Single replacements in a minibinder against a hemerythrin-like protein

Target, a hemerythrin-like domain-containing protein from Pseudomonadota: MMNLTTHLSAVHRHCDDSFAALEQAVRQQDWAGADALCASFCEEMAQHFADEENRLFQALEAATGMRGGPTAVMRFEHEQMRELMEDLNRDLLQRDARGVAATCDTLLVLMQQHNMKEENILYPMCDSRIPDAATLLQELRHVTP

Starting minibinder, 63 residues: MKRKKIKILFDSEEELEELKKFPNLDPKSITVEPPGKDSKKVVDFIRKTFKEFLKEFLKELKK

Here is the predicted structure of the unmutated complex.
């Protein structure tokens, strides 16, 4: 049975794959490929963050009454990753291969830690505590192909 | 392409005891491989945010 945890973890795997393709393009100094892959990766991440912030986190916050709880930490980490994605775009515009690699290394660590907390702790809480998680799942699937 | 687990080093027994409440997390295998740039800053950020996340999550479980 598909649930919020399964669906959103699969979105993470897709973002991971897009990021790995970008890393490979940069290692090969395929700059046109890296530009296209970075644009796709950032768009996918932005949509995923928006889905979480505007739908998933809001639903959990409403269901539990939490304010400044674990979802606040996740929102803060989203902002940090947004800043790194801006740095990544800047480094790519400059064709700064070492800068891109360093920014990617930092972003990878943050993504892995962020995703681990969501997949193992937060998403299961969402499936347990959100009263109509199946309806929310359908909304997220229509927005995230 | 495989993604390795990132290990987080925790520096107190109290933190380790709290992590045991999450059966799918192994505190010993949660570590951070430092990036080549600003590694101390990144590790400190991850440790701080992970600890805050767990503290807030445990507060919600106790409600």
């Amino acid at each position: 049975m598909m649930n919020l945890t399964t669906h959103l973890s699969a979105v993470h795997r897709h973002c991971d794959d897009s990021f790995a393709a970008l890393e490979q393009a940069v290692r090969q100094q395929d700059w046109a490929g890296a530009d296209a892959l970075c644009a796709s990766f950032c768009e996918e991440m932005a949509q995923h963050f928006a889905d979480e912030e505007n739908r998933l986190f809001q639903a959990l916050e409403a269901a539990t009454g939490m304010r400044g709880g674990p979802t606040a930490v996740m929102r803060f980490e989203h902002e940090q990753m947004r800043e790194l994605m801006e740095d990544l775009n800047r480094d790519l515009l400059q064709r700064d291969a070492r800068g891109v690699a360093a920014t990617c290394d930092t972003l990878l660590v943050l993504m892995q830690q962020h995703n681990m907390k969501e997949e193992n702790i937060l998403y299961p809480m969402c499936d347990s505590r959100i009263p109509d998680a199946a309806t929310l799942l359908q909304e997220l699937r229509h927005v995230t192909p | 392409m495989k993604r390795k687990k990132i290990k987080i080093l925790f520096d107190s027994e109290e933190e380790l005891e709290e992590l045991k409440k999450f059966p799918n997390l192994d505190p010993k295998s949660i570590t951070v491989e430092p990036p080549g740039k600003d590694s101390k800053k990144v590790v400190d950020f991850i440790r701080k945010t992970f600890k805050e996340f767990l503290k807030e999550f445990l507060k919600e479980l106790k409600k």

The site was largely helical. The binder's second helix lay across it, with V42, F45 and I46 over a patch formed by target F76, Q80, V109, L110 and Q113. Farther along, binder F50, F53 and F57 covered target P70, V73, M74, M116, K117, I121 and M125, while loops and strands supplied further contacts. All structures and outcomes were computational predictions, untested by experiment.

Each candidate carried one replacement and was compared with the parent, the best design up to that point. Replacements always refer to binder residues.

1. In this model, K63Q appeared to leave the binder no better or worse at binding. Neither lysine nor glutamine made steady contact with the target from the C terminus, which suggested that this charge mattered little. Binder R3 lost a hydrogen bond to the backbone of target D16, and binder F57 lost contact with target P70, at no evident cost. The starting design remained the parent.

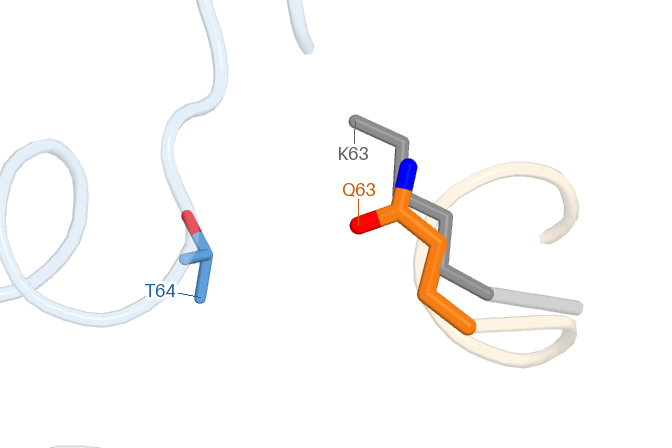
K63Q near target T64, with the old side chain in gray, the new one in orange and the target residue in blue. In every panel, a dashed line is a polar contact in that particular model; the description keeps to bonds found in a majority of the models.

2. The main finding for F53V was that it weakened the predicted interaction. From the second helix, F53 had reached target P70, V73, M74, K117 and I121, whereas the candidate could not be placed reliably. Valine, short and ill suited to helices, probably could not span this mostly nonpolar surface. F53 was kept.

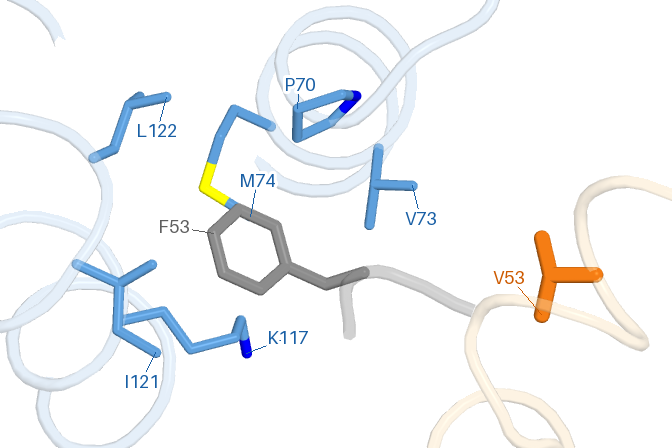
F53V laid onto the parent's pose, among target P70, V73, M74, K117, I121 and L122.

3. Introduced into the binder, F50V lowered the predicted affinity. F50, one helical turn before F53, had rested against target M116 and K117, whose long side chains offer hydrocarbon surface to an aromatic ring. With valine, no well-defined complex emerged, plausibly because that packing was out of reach. The candidate was dropped.

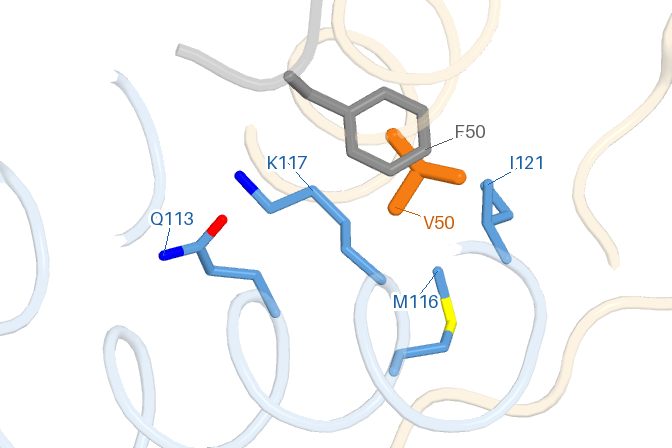
F50V with target Q113, M116, K117 and I121.

4. Following M1Q, the binder was predicted to bind about as strongly as before. The N-terminal methionine had touched target A20, and the more polar glutamine found no lasting partner. That contact therefore seemed dispensable, and the parent was unchanged.

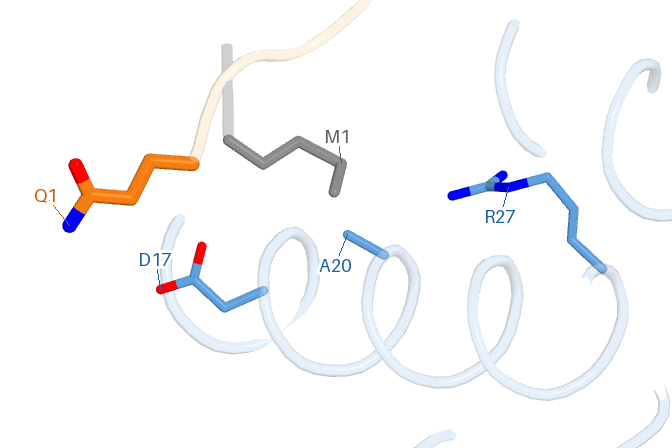
M1Q near target D17, A20 and R27.

5. In this model, F50I appeared to make the binder worse at binding. The packing of F50 against target M116 and K117 gave way to an uncertain arrangement of the two proteins. Isoleucine and valine are both hydrophobic but β-branched, so the position seemed to need the ring's reach, its flat face or its better fit to a helix. F50 stayed.

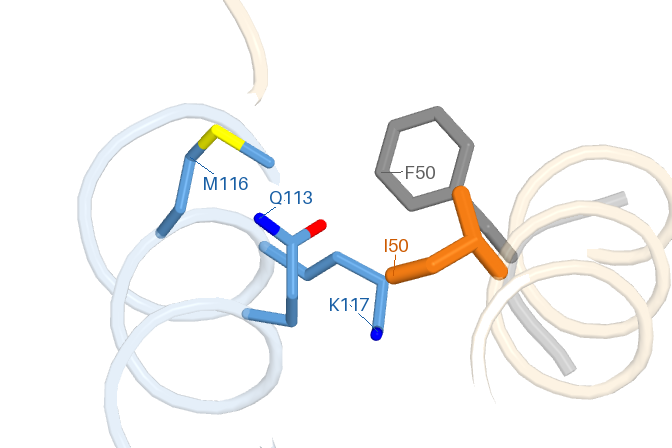
F50I laid onto the parent's pose, beside target Q113, M116 and K117.

6. The notable effect of I46M was a weaker computed interaction. In the second helix, I46 had contacted target V109, L110 and Q113. Methionine kept L110 and Q113 but lost V109, and the hydrogen bond from binder R3 to target D16 also disappeared. Because candidate 1 had tolerated losing that bond, a poorer fit of the flexible, unbranched side chain was the likelier cause. I46 was retained.

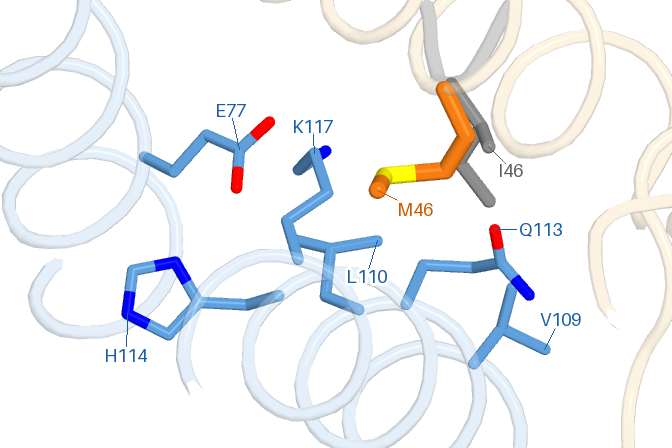
I46M among target E77, V109, L110, Q113, H114 and K117.

7. Once introduced, F22H severely compromised the predicted affinity. F22 had extended from a loop onto target I121, but the histidine candidate had no dependable binding position. Its smaller, more polar ring was presumably a poor partner for an aliphatic side chain, and it was rejected.

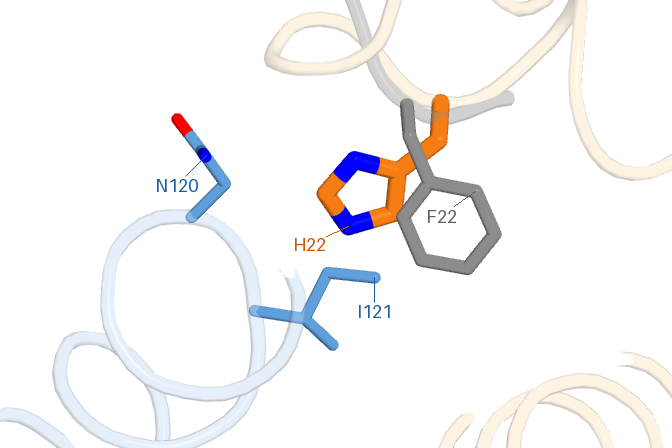
F22H beside target N120 and I121.

8. After P35S, the binder was expected to hold the target about as well as the parent did. The loop proline had leaned on target D105, while serine made no persistent contact. Neither that contact nor proline's rigidity appeared important, and the replacement was not carried forward.

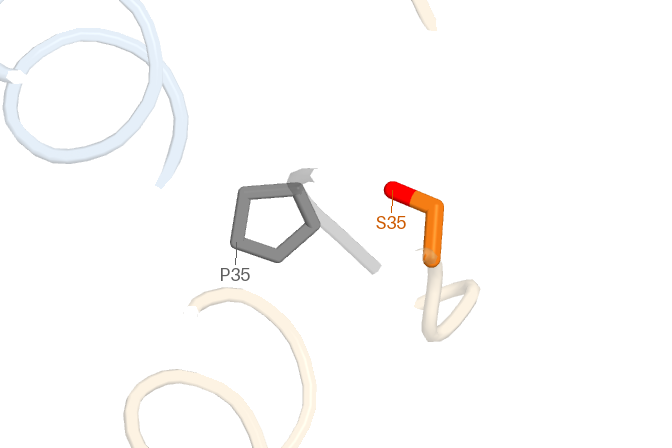
P35S with the parent laid onto the new pose and no target residue close enough to be drawn.

9. In the model, F53L left the binder far worse at binding. The ring's contacts with target P70, V73, M74, K117 and I121 had no reliable counterpart, as the candidate's placement was uncertain. Leucine is nonpolar and favors helices, so those properties alone seemed insufficient here. The parent stood.

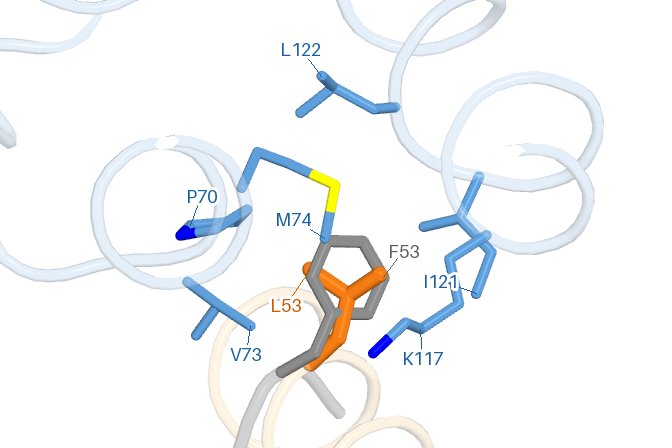
F53L among target P70, V73, M74, K117, I121 and L122.

10. The key result for F53M was that it greatly weakened the modelled interaction. Methionine is long and adaptable, yet it yielded no convincing complex where phenylalanine had bridged target M74 and I121. This pointed to a need for a broad, rigid ring, and the candidate was discarded.

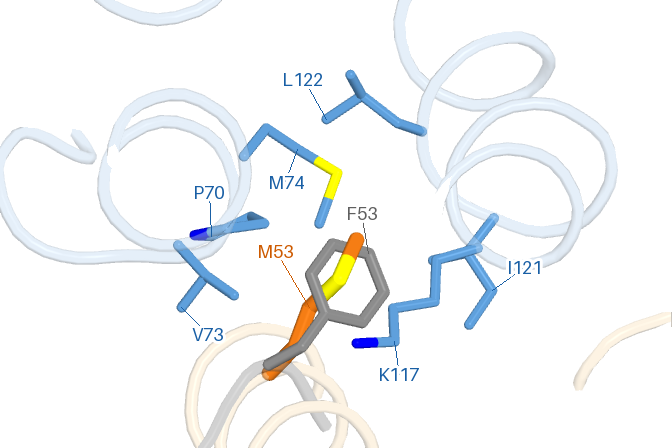
F53M with target P70, V73, M74, K117, I121 and L122.

11. Placed in the binder, L25H gave a reduced predicted affinity. L25, a loop residue near F22, had lain against target M116, N120 and I121. With histidine the binding geometry was unresolved, perhaps because a polar ring suited this partly hydrophobic surface poorly. It was not adopted.

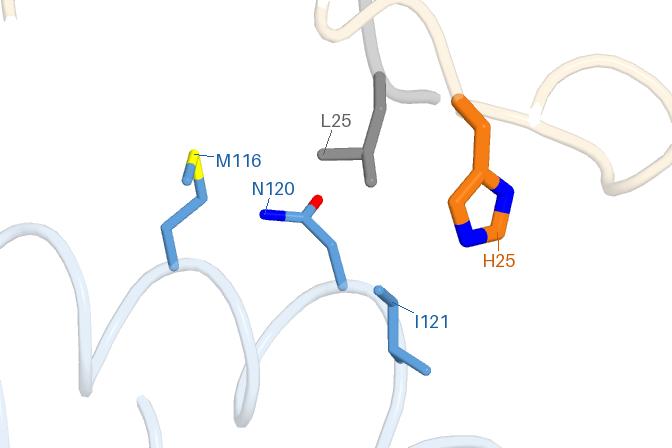
L25H laid onto the parent's pose, near target M116, N120 and I121.

12. Following F53K, the binder was predicted to bind far more weakly. Lysine put a charge where the ring had met nonpolar side chains and the like-charged target K117, and no trustworthy placement resulted. Charge may have contributed, but uncharged leucine and methionine had also fared very badly, making loss of the ring the likely shared cause. F53 was again kept.

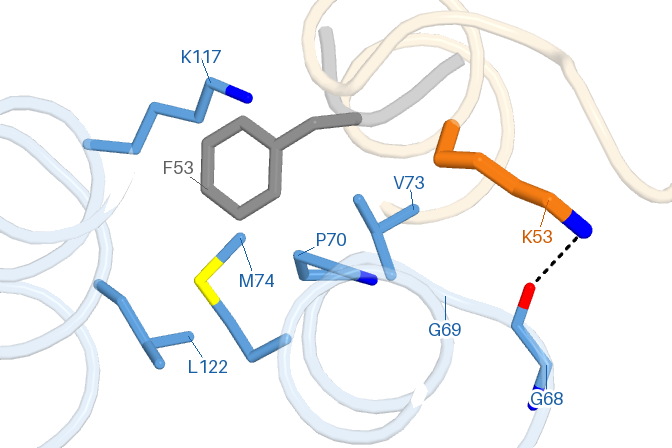
F53K among target G68, G69, P70, V73, M74, K117 and L122.

13. In this model, N24Y appeared to impair binding. The loop asparagine had only grazed target N120, yet the tyrosine candidate could not be positioned with confidence. So slight a contact did not explain the result, although added bulk or an altered loop shape might have. The starting design was still the parent.

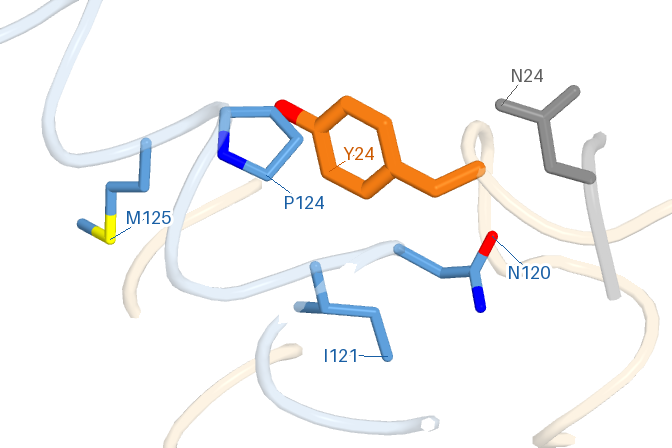
N24Y laid onto the parent's pose, near target N120, I121, P124 and M125.

14. The main finding for F57A was that it strengthened the predicted interaction. Late in the second helix, F57 had contacted target P70, I121 and M125, of which alanine kept only P70. Binder E60 gained a backbone hydrogen bond to target R129, while binder I30 lost contact with target M116. The small, helix-favoring alanine may have let this end of the helix settle more comfortably against the target. The candidate became the parent.

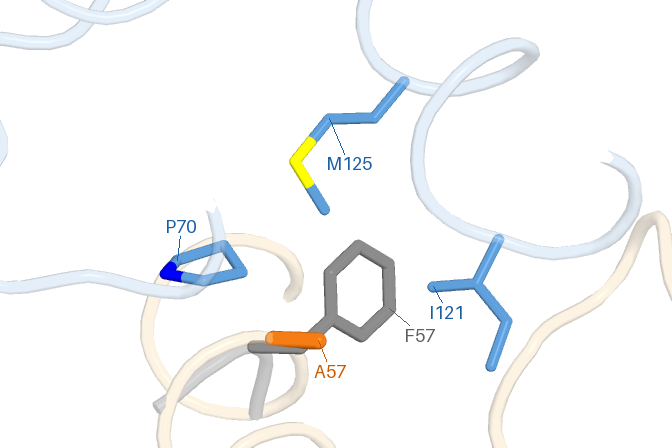
F57A with target P70, I121 and M125.

15. Introduced into the new parent, I6V roughly conserved the computed affinity. In the first strand, isoleucine had touched target V109, whereas valine touched target M116, as did binder I8 in this candidate. One hydrophobic patch had apparently been traded for another, and the replacement was not kept.

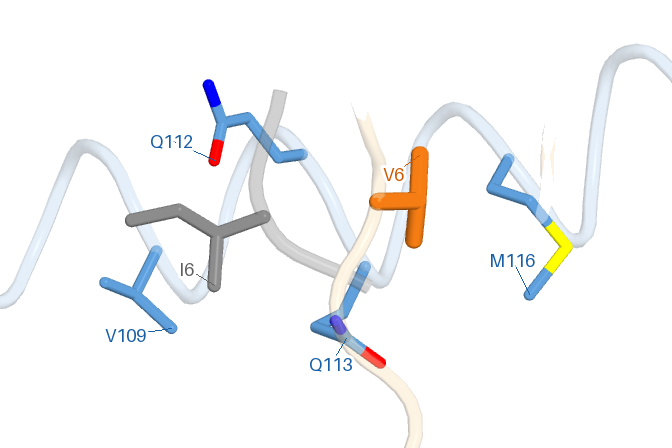
I6V near target V109, Q112, Q113 and M116.

16. Following L25V, the binder was predicted to bind more strongly. In this parent L25 rested only on target N120, and valine merely brushed N120 and I121, so added packing did not account for the gain. Given the result with histidine on the earlier parent, a compact nonpolar residue may simply have fitted the loop better. L25V was carried forward with F57A.

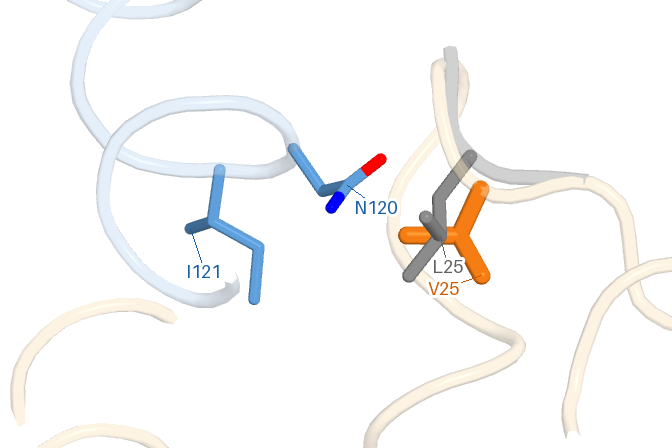
L25V beside target N120 and I121.

17. In this model, D38V appeared to make the binder better at binding. From the loop before the second helix, aspartate had contacted target V109. Valine kept that contact and added target D105, although binder F45 lost a contact with target E77. The replacement probably gave V109 a more suitable nonpolar partner and removed a negative charge near the acidic D105. It joined the parent.

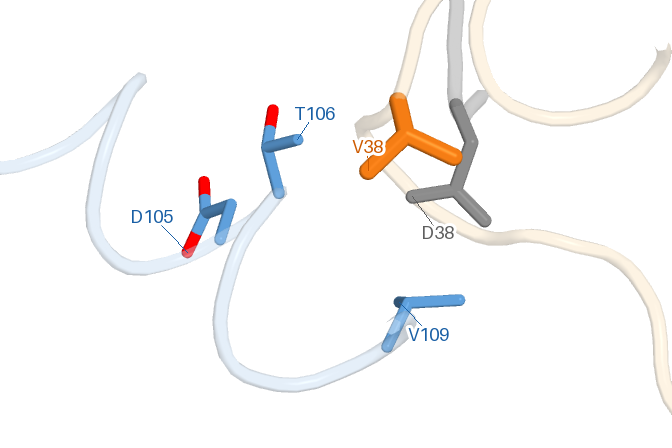
D38V with target D105, T106 and V109.

18. The key result for F22L was a much weaker predicted interaction. Leucine still met target I121, as phenylalanine had, but binder N24 lost target P124 and binder A57 lost target P70. New contacts from binder L9 to target V109 and from binder L61 to target M125 did not compensate. Together with F22H, this suggested that a large nonpolar ring helped seat the loop. F22 was retained.

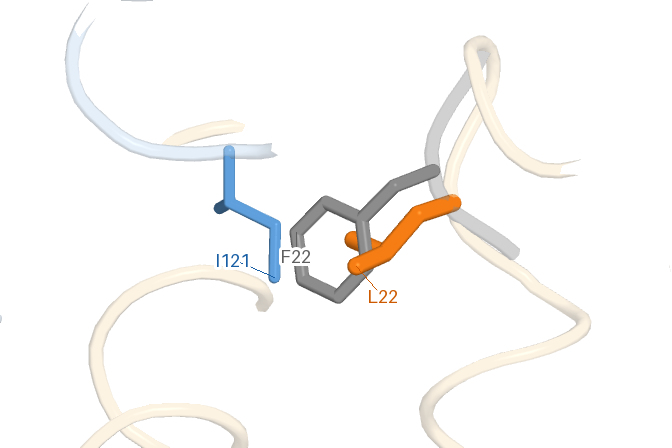
F22L beside target I121.

The best design carried L25V/D38V/F57A and was predicted to bind far better than the starting design, with a confidently modelled interface.

Final sequence: MKRKKIKILFDSEEELEELKKFPNVDPKSITVEPPGKVSKKVVDFIRKTFKEFLKEALKELKK

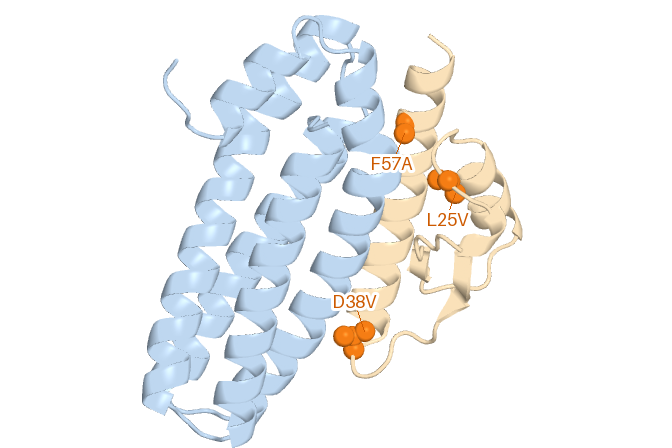
The final complex, with the target in pale blue, the binder in pale orange and the side chains of L25V/D38V/F57A as orange spheres.

The predictions favored a binder that laid a hydrophobic helical face along the target's helices. Phenylalanine was preferred at binder position 53, over target P70, V73, M74, K117, I121 and L122, and at position 50, against target M116 and K117. It was also preferred at loop position 22, on target I121, while isoleucine outperformed methionine at position 46, against target V109, L110 and Q113. Binder F45 on target F76, Q80 and L110, and the hydrogen bond from binder T49 to target E77, were present in both the starting and final designs but were never tested.

Around this core, the predictions favored small nonpolar side chains: alanine at binder position 57, valine at 25, and valine in place of an acid at 38, near target D105 and V109. They were indifferent to the replacements tried at 1, 6, 35 and 63. They disfavored histidine at 25, tyrosine at 24 and every replacement tried for F22, F50 or F53, even the hydrophobic ones.